The target is a bacterial carrier domain-containing protein.

Target sequence: MNDENLNKLTDVFRTLFNYPDLVLHDGLVAADVPGWDSFNHINLIINIEEEFGVQFTNDEVTKMQNIGDLKKILALKIPA

Starting nanobody: EVQLVESGGGLVQPGGSLRLSCVGSGRYVHLYEMGWYRQAPGQEPEFLARIDFFGNTKYADSVKGRFTISRDLAKSTVYLQMDYLKPEDTAVYYCNAYLIVGGTEAWGQGTQVTVSS

Structure prediction before any mutation:
């Protein structure tokens, strides 16, 4: 994932969770981010899909255990 | 808008089994919670089973142990396996989809299940 796309992803997180200093390290999990409940999880997915013009399958989303997984899956979905 | 299409209904003998399918399509369909309801003539609609986005299931007490909800993530399809069917299970069965973000809800057209000798 290039730096431009990582910055876009970081901004989505920071805005959604009202957490302006959040850093998306690969080991980050939902428990580390205040307000990351099931509503905001689905809201996060919608915002990422809209920002990057992609669509995740349910299988892809269920495999996301941490930010590292999200970054890998998203990189595969972003058009070249 | 999410579209839902049920199939798999029909006539079955008491003690038999049926598997209902519900195919979902549309924007964000992969994020919807999916479930099954039924309505017999002159009766209120009855909740049967639900599977949420995370795969957690819930069942009405009336069908627990006989009905099983499942899904195929690749096909955007939810199933209701119905075992040990009784005449009391005769109804139109409806697929329902609900998106917690925005509160959007969709219903299928229904599929008839008739349990009779």
């Amino acid at each position: 994932m290039n730096d431009e796309n990582l910055n876009k992803l970081t901004d989505v997180f920071r805005t959604l969770f009202n957490y302006p200093d959040l850093v998306l390290h690969d080991g980050l999990v939902a428990a580390d981010v205040p307000g990351w409940d099931s509503f905001n999880h689905i809201n996060l997915i919608i915002n990422i899909e809209e920002e990057f013009g992609v669509q995740f399958t349910n299988d892809e989303v269920t495999k996301m255990q941490n930010i590292g997984d999200l970054k890998k899956i998203l990189a595969l979905k972003i058009p070249a | 808008e999410v579209q839902l299409v049920e199939s798999g209904g029909g006539l079955v003998q008491p003690g038999g089994s049926l598997r209902l399918s519900c195919v979902g399509s549309g924007r964000y369909v992969h994020l919807y919670e999916m479930g099954w309801y039924r309505q017999a003539p002159g009766q209120e609609p009855e909740f049967l089973a639900r599977i949420d986005f995370f795969g957690n299931t819930k069942y009405a007490d009336s069908v627990k142990g006989r009905f099983t909800i499942s899904r195929d993530l690749a096909k955007s399809t939810v199933y209701l396996q119905m075992d040990y069917l009784k005449p009391e299970d005769t109804a139109v069965y409806y697929c329902n989809a609900y998106l917690i973000v925005g509160g959007t809800e969709a219903w299928g057209q229904g599929t008839q299940v008739t349990v009779s000798s």

All structures and binding outcomes here come from computed models, not measurements.

Does the binder attach better after p.His30Asn, a CDR1 change to a starting design with no reliable pose? Yes, it is predicted to, and the change stays. Asn30 rests against target Asn58, makes a backbone hydrogen bond with it and hydrogen-bonds to target Thr62, which probably anchors the loop.

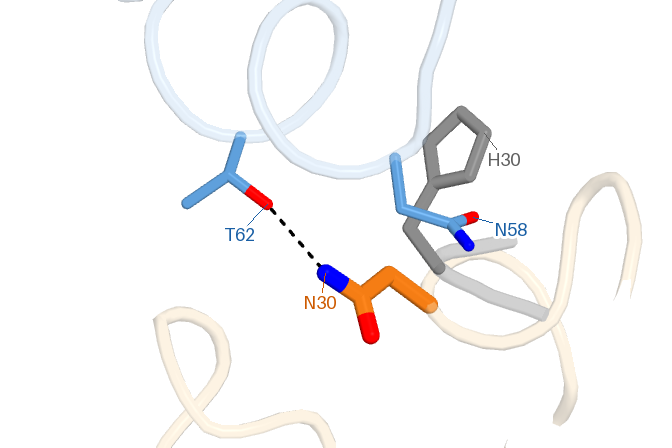
The change p.His30Asn by target Asn58 and Thr62 (blue), with the old side chain (gray) overlaid on the pose of the new one (orange). Here and below, any dashes link polar atoms that lie close in one sampled model; a bond that most other predictions lack is treated as absent in the text.

Binder Val101, in CDR3, lies against target Phe39 and Ile42. Could p.Val101Ile weaken the interaction? Yes, the model suggests so, and valine stays. Isoleucine also reaches target Asn43 and Ile46, so lost contact does not explain the result.

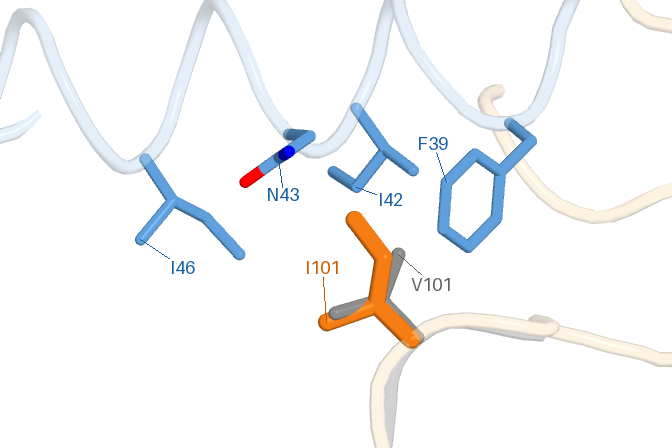
The change p.Val101Ile among target Phe39, Ile42, Asn43 and Ile46.

Does p.Glu33Asp, at a CDR1 position with no lasting target contact, sacrifice binding strength? No, predicted strength improves, and we keep it. Aspartate makes no steady contact either, so the shorter side chain may help indirectly.

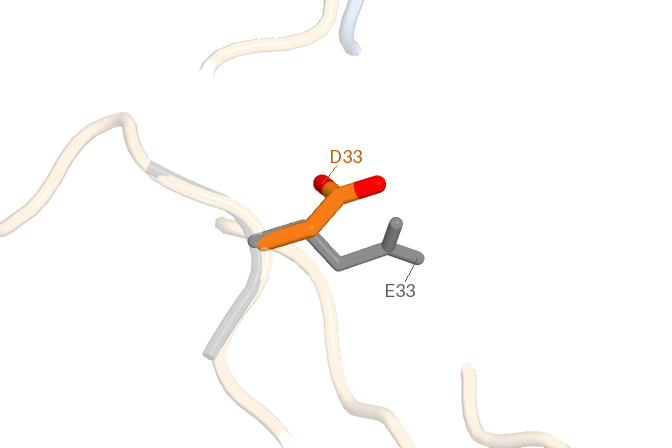
The change p.Glu33Asp, with no target residue near enough to draw.

Binder Gly26 in CDR1 grazes target Asn58, while binder Val101 now meets target Phe39, Ile42 and Asn43. Would you expect p.Gly26Ser + p.Val101His to make a better or a worse binder? A far worse one, by prediction. No dependable pose emerges, and either change could be responsible.

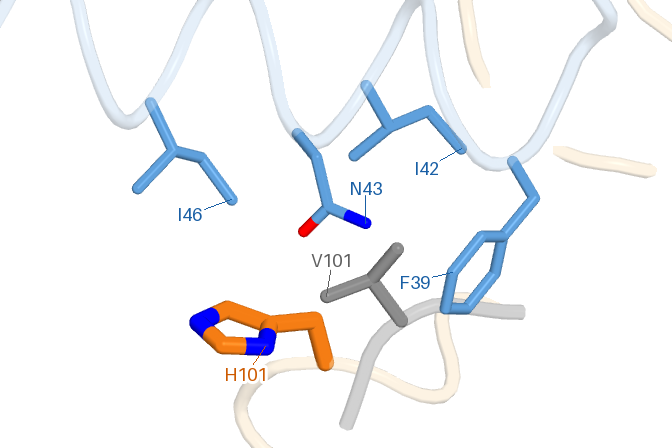
The change p.Val101His, overlaid on the earlier pose, with target Phe39, Ile42, Asn43 and Ile46.

Binder Val29 makes a backbone hydrogen bond with target Asn58, and Phe53 in CDR2 leans on target His41. Changing both along with Val101, would p.Val29Ile + p.Phe53Tyr + p.Val101Tyr bind better or worse than the best design so far? Worse, the model says. Ile29 keeps its bond, Tyr53 adds one to the backbone of target Val61, and binder Tyr101 and Tyr28 reach target Ile46. Binder Asn30 loses its backbone bond to target Asn58, but the contacts single out no culprit.

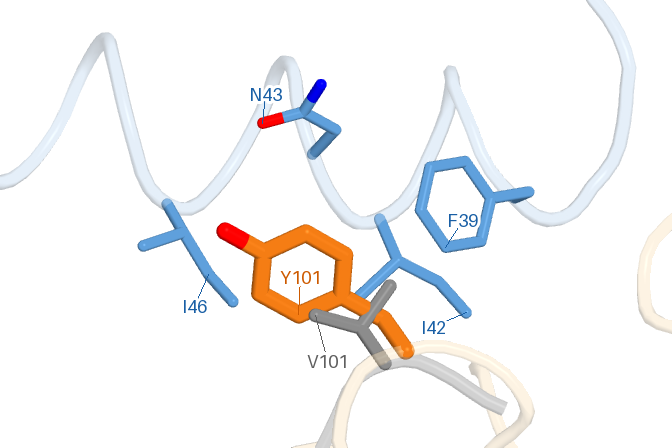
The change p.Val101Tyr beside target Phe39, Ile42, Asn43 and Ile46.

Binder Ile100, like Val101, touches target Phe39. Does p.Phe53Tyr + p.Ile100Glu + p.Val101Tyr make the binder attach better? No, it is predicted to attach less well. Glu100 still touches target Phe39, both new tyrosines repeat their contacts, and binder Tyr28 gains target Ile42, while Asn30 again loses its backbone bond. Extra contacts evidently guarantee nothing.

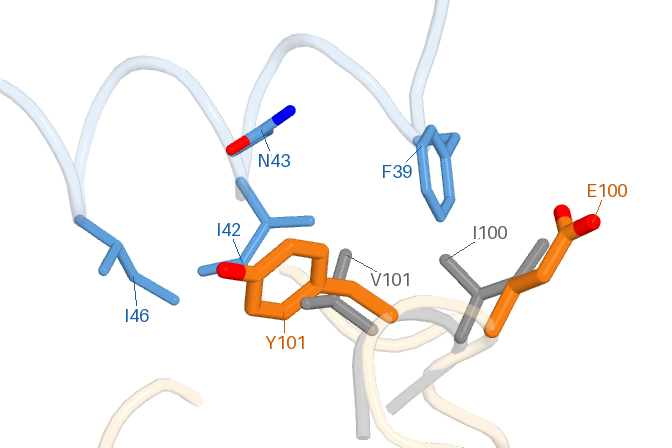
The changes p.Ile100Glu + p.Val101Tyr with target Phe39, Ile42, Asn43 and Ile46.

Binder Tyr28 touches target Ile45 and hydrogen-bonds to target Glu49, binder Leu31 sits on target Ile42 and Val61, and binder Asp52 hydrogen-bonds to target Ser38. Could p.Tyr28Ile + p.Leu31Phe + p.Asp52Glu weaken the interaction? Yes, severely in the model, which cannot place this mutant reliably. Reshaping these side chains together may spoil the fit.

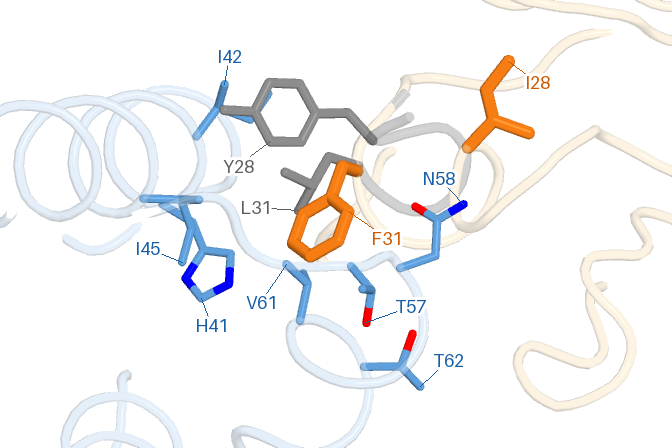
The changes p.Tyr28Ile + p.Leu31Phe, overlaid on the earlier pose, near target residues including Ile42, Ile45 and Val61.

Does p.Val101Gln, replacing the valine against target Phe39, Ile42 and Asn43, sacrifice strength? Yes, a great deal of predicted strength. Glutamine keeps target Ile42 and hydrogen-bonds to Asn43, but leaves Phe39. Binder Asn30 also loses its backbone bond, and Asp52 its bond to target Ser38. A polar amide probably suits this largely hydrophobic patch poorly.

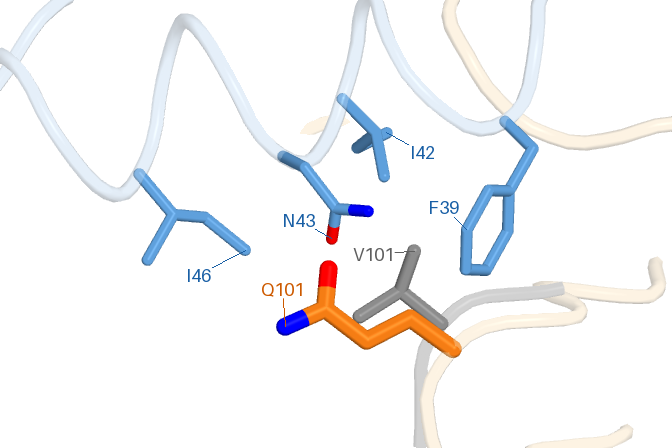
The change p.Val101Gln facing target Phe39, Ile42, Asn43 and Ile46.

Binder Gly102 has no steady partner, unlike its two neighbours on target Phe39. Does p.Ile100Glu + p.Val101Tyr + p.Gly102Leu give a better or a worse binder? A better one, as computed, and all three changes carry forward. Glu100 stays on target Phe39, and Tyr101 covers target Phe39, Ile42, Asn43 and Ile46, hydrogen-bonding to Asn43. Leu102 meets target Ile46, and binder Tyr28 gains target Ile42 and Ile46. Binder Asn30 loses its backbone bond here too, so that bond seems dispensable. The advantage over the earlier Glu100 and Tyr101 mutant could come from leucine's hydrophobic contact, from retaining Phe53, or both.

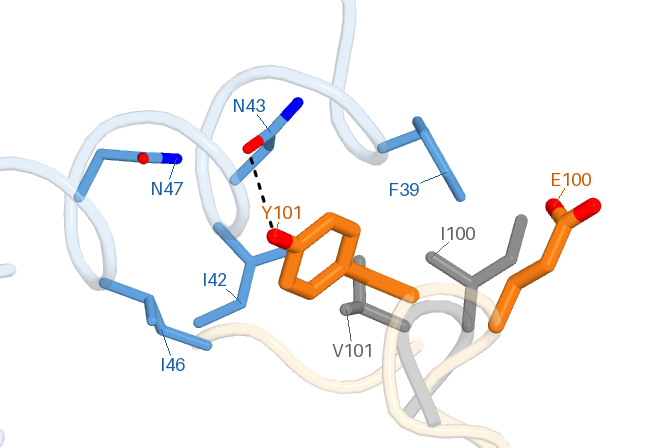
The changes p.Ile100Glu + p.Val101Tyr with target Phe39, Ile42, Asn43, Ile46 and Asn47.

With binder Val29 bonded to target Asn58 and binder Leu99 against target Ile42, would p.Val29Ile + p.Leu99Gln bind better or worse than the best design so far? Better, by prediction, so both stay. Each position keeps its contact, and binder Leu102 shifts from target Ile46 to Ile42. These contacts do not clearly explain the gain.

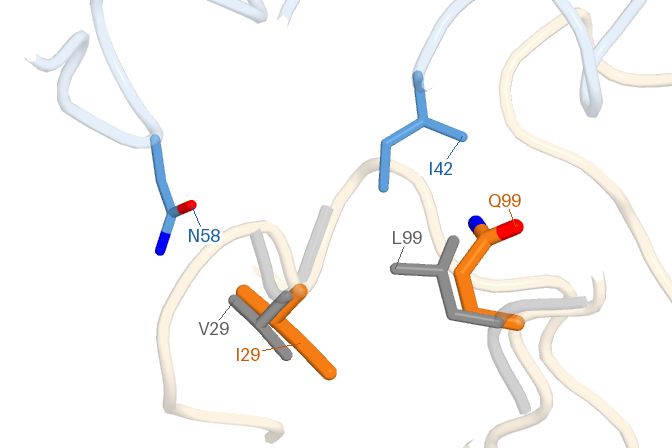
The changes p.Val29Ile + p.Leu99Gln with target Ile42 and Asn58.

Binder Arg27 forms a salt bridge with target Glu49 and touches target Gln55, Asp52 bonds to target Ser38, and Tyr101 covers the hydrophobic patch. Is attachment better after p.Arg27Tyr + p.Asp52Phe + p.Tyr101Glu? No, it is expected to be far poorer, with no trustworthy pose. Removing polar pairings and putting a charge on that patch could each contribute.

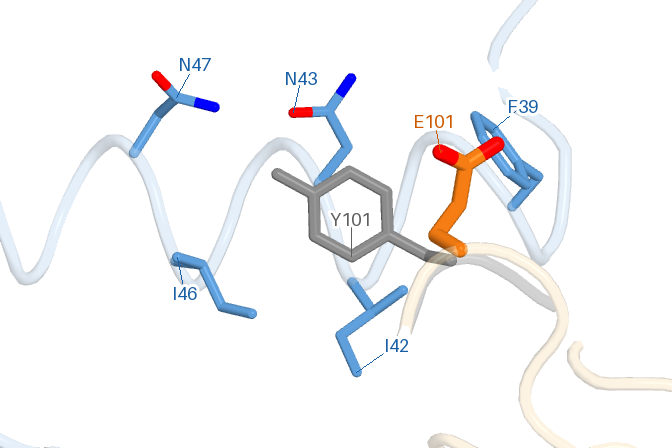
The change p.Tyr101Glu, overlaid on the earlier pose, with target Phe39, Ile42, Asn43, Ile46 and Asn47.

Could p.Tyr101Gln alone, taking the ring off that patch, weaken the interaction? Yes, modelled binding falls sharply. Glutamine keeps target Phe39, Ile42 and the hydrogen bond to Asn43, but misses Ile46. This suggests that tyrosine's broad nonpolar surface matters beyond its hydrogen bond.

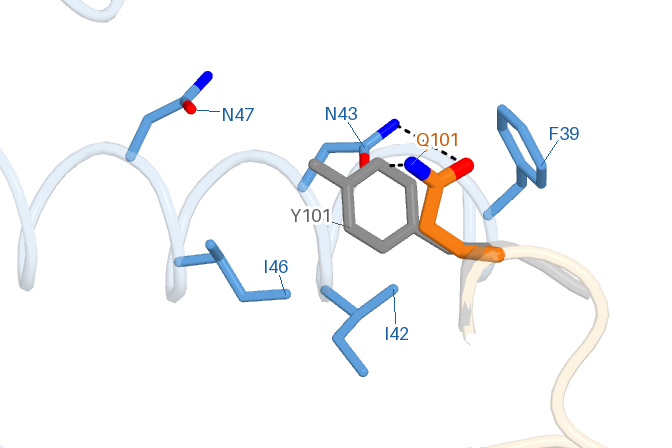
The change p.Tyr101Gln among target Phe39, Ile42, Asn43, Ile46 and Asn47.

Binder Tyr28 now touches target Ile42 and Ile46, hydrogen-bonds to target Glu49 and makes a backbone bond with target Asn58. Does p.Tyr28Arg sacrifice strength? No, predicted strength is roughly preserved, though tyrosine stays. Arginine gives up target Ile42 but forms a salt bridge with Glu49, perhaps an even trade. Binder Phe53 gains target Val61, while binder Asp52 loses its hydrogen bond.

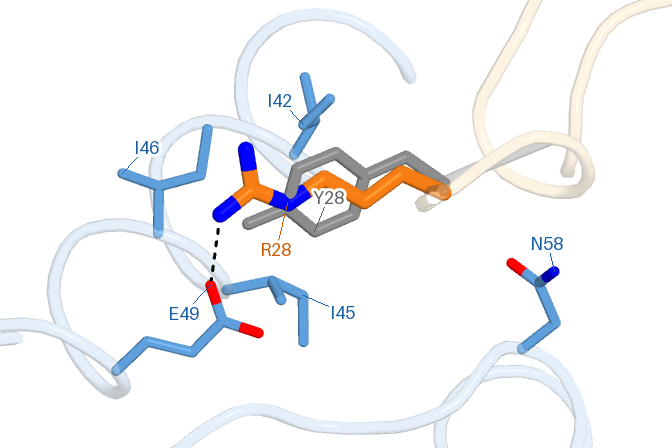
The change p.Tyr28Arg with target Ile42, Ile45, Ile46, Glu49 and Asn58.

Would you call the binder better or worse after p.Phe53Asn removes the ring resting on target His41? Neither; it is predicted to be comparable, and Phe53 remains. Asn53 touches target Ser38 and binder Phe54 gains target Trp36, which may offset the loss of the ring and of binder Asp52's hydrogen bond.

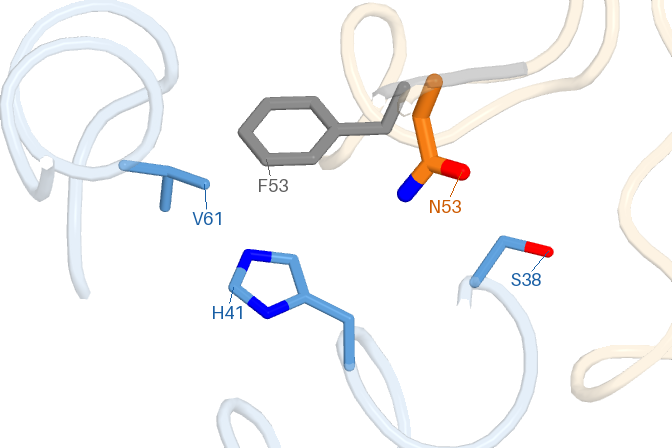
The change p.Phe53Asn near target Ser38, His41 and Val61.

Binder Gly26 now makes a backbone hydrogen bond with target Asn58. Would the p.Gly26Asp mutant bind better or worse than the best design so far? Far worse, in the model. Aspartate only brushes Asn58, and binder Tyr28 loses its backbone bond there, although binder Asn30 regains one and Leu31 reaches target His41. Glycine may permit a loop shape that side chains disturb.

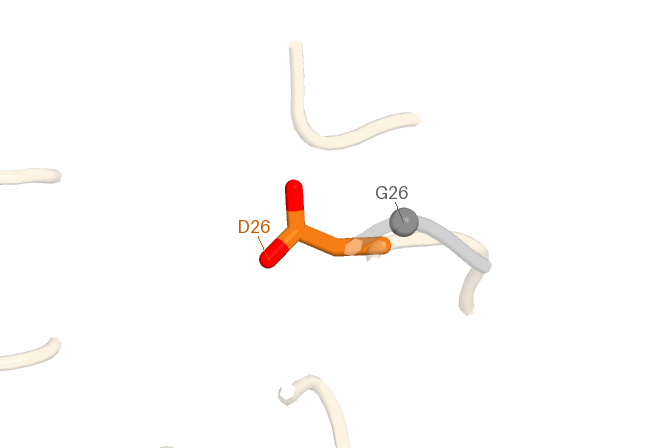
The change p.Gly26Asp, with no target residue close enough to show.

Does the binder attach better after p.Gly26Thr + p.Asp33Asn, replacing that same glycine and an aspartate that skims target Ser38? No, predicted attachment is much poorer, and the pose becomes uncertain. This fits a need for glycine, though Asn33 may share the blame.

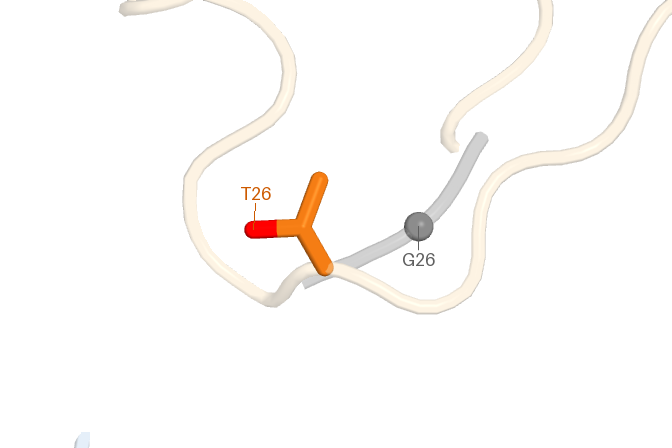
The change p.Gly26Thr, with no target residue within drawing range.

Binder Tyr28, Leu31 and Tyr101 all count target Ile42 among their partners. Could p.Tyr28Asn + p.Leu31Ile + p.Tyr101Leu weaken the interaction? Yes, it is expected to weaken greatly, and no reliable pose remains. Losing both aromatic rings is a plausible cause, but the changes cannot be separated.

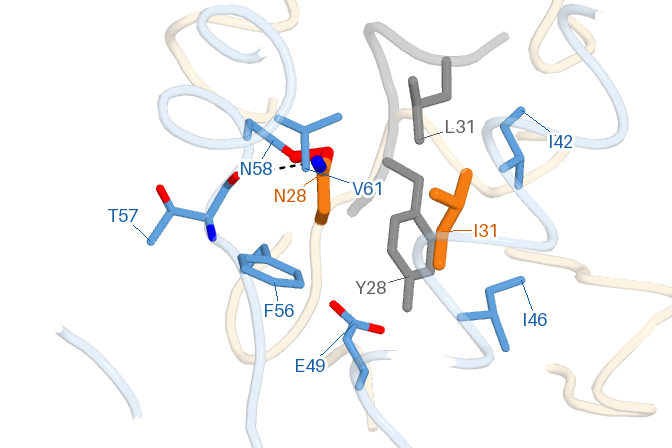
The changes p.Tyr28Asn + p.Leu31Ile, overlaid on the earlier pose, near target residues including Ile42, Ile46, Glu49 and Val61.

The best design overall carries p.Val29Ile + p.His30Asn + p.Glu33Asp + p.Leu99Gln + p.Ile100Glu + p.Val101Tyr + p.Gly102Leu. Its interface is modelled with confidence, and it is predicted to bind far better than the start.

Final sequence: EVQLVESGGGLVQPGGSLRLSCVGSGRYINLYDMGWYRQAPGQEPEFLARIDFFGNTKYADSVKGRFTISRDLAKSTVYLQMDYLKPEDTAVYYCNAYQEYLGTEAWGQGTQVTVSS

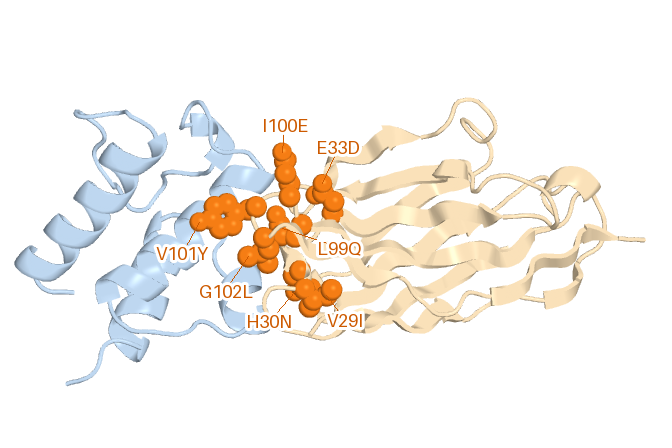
The final complex, with the target pale blue, the binder pale orange and side chains that differ from the start as orange spheres.

So what does this target want? In CDR1, the predictions favor glycine at 26 and backbone hydrogen bonds with target Asn58, a small amide at 30 for target Thr62, and aspartate over glutamate at 33. Binder Arg27 pairs with target Glu49, and binder Leu31 covers target Ileu42's hydrophobic surface and target Val61, though neither is tested alone. In CDR3, they favor tyrosine at 101 across target Phe39, Ile42, Asn43 and Ile46, in company with Gln99, Glu100 and a hydrophobic Leu102. There is more freedom at binder position 28, where tyrosine or arginine can engage target Glu49, and at 53, where phenylalanine or asparagine serves as CDR2 lies over target Ser38 and His41.

The predictions argue against replacing Gly26, against glutamine or isoleucine at 101, and against assuming that more contacts make a better design.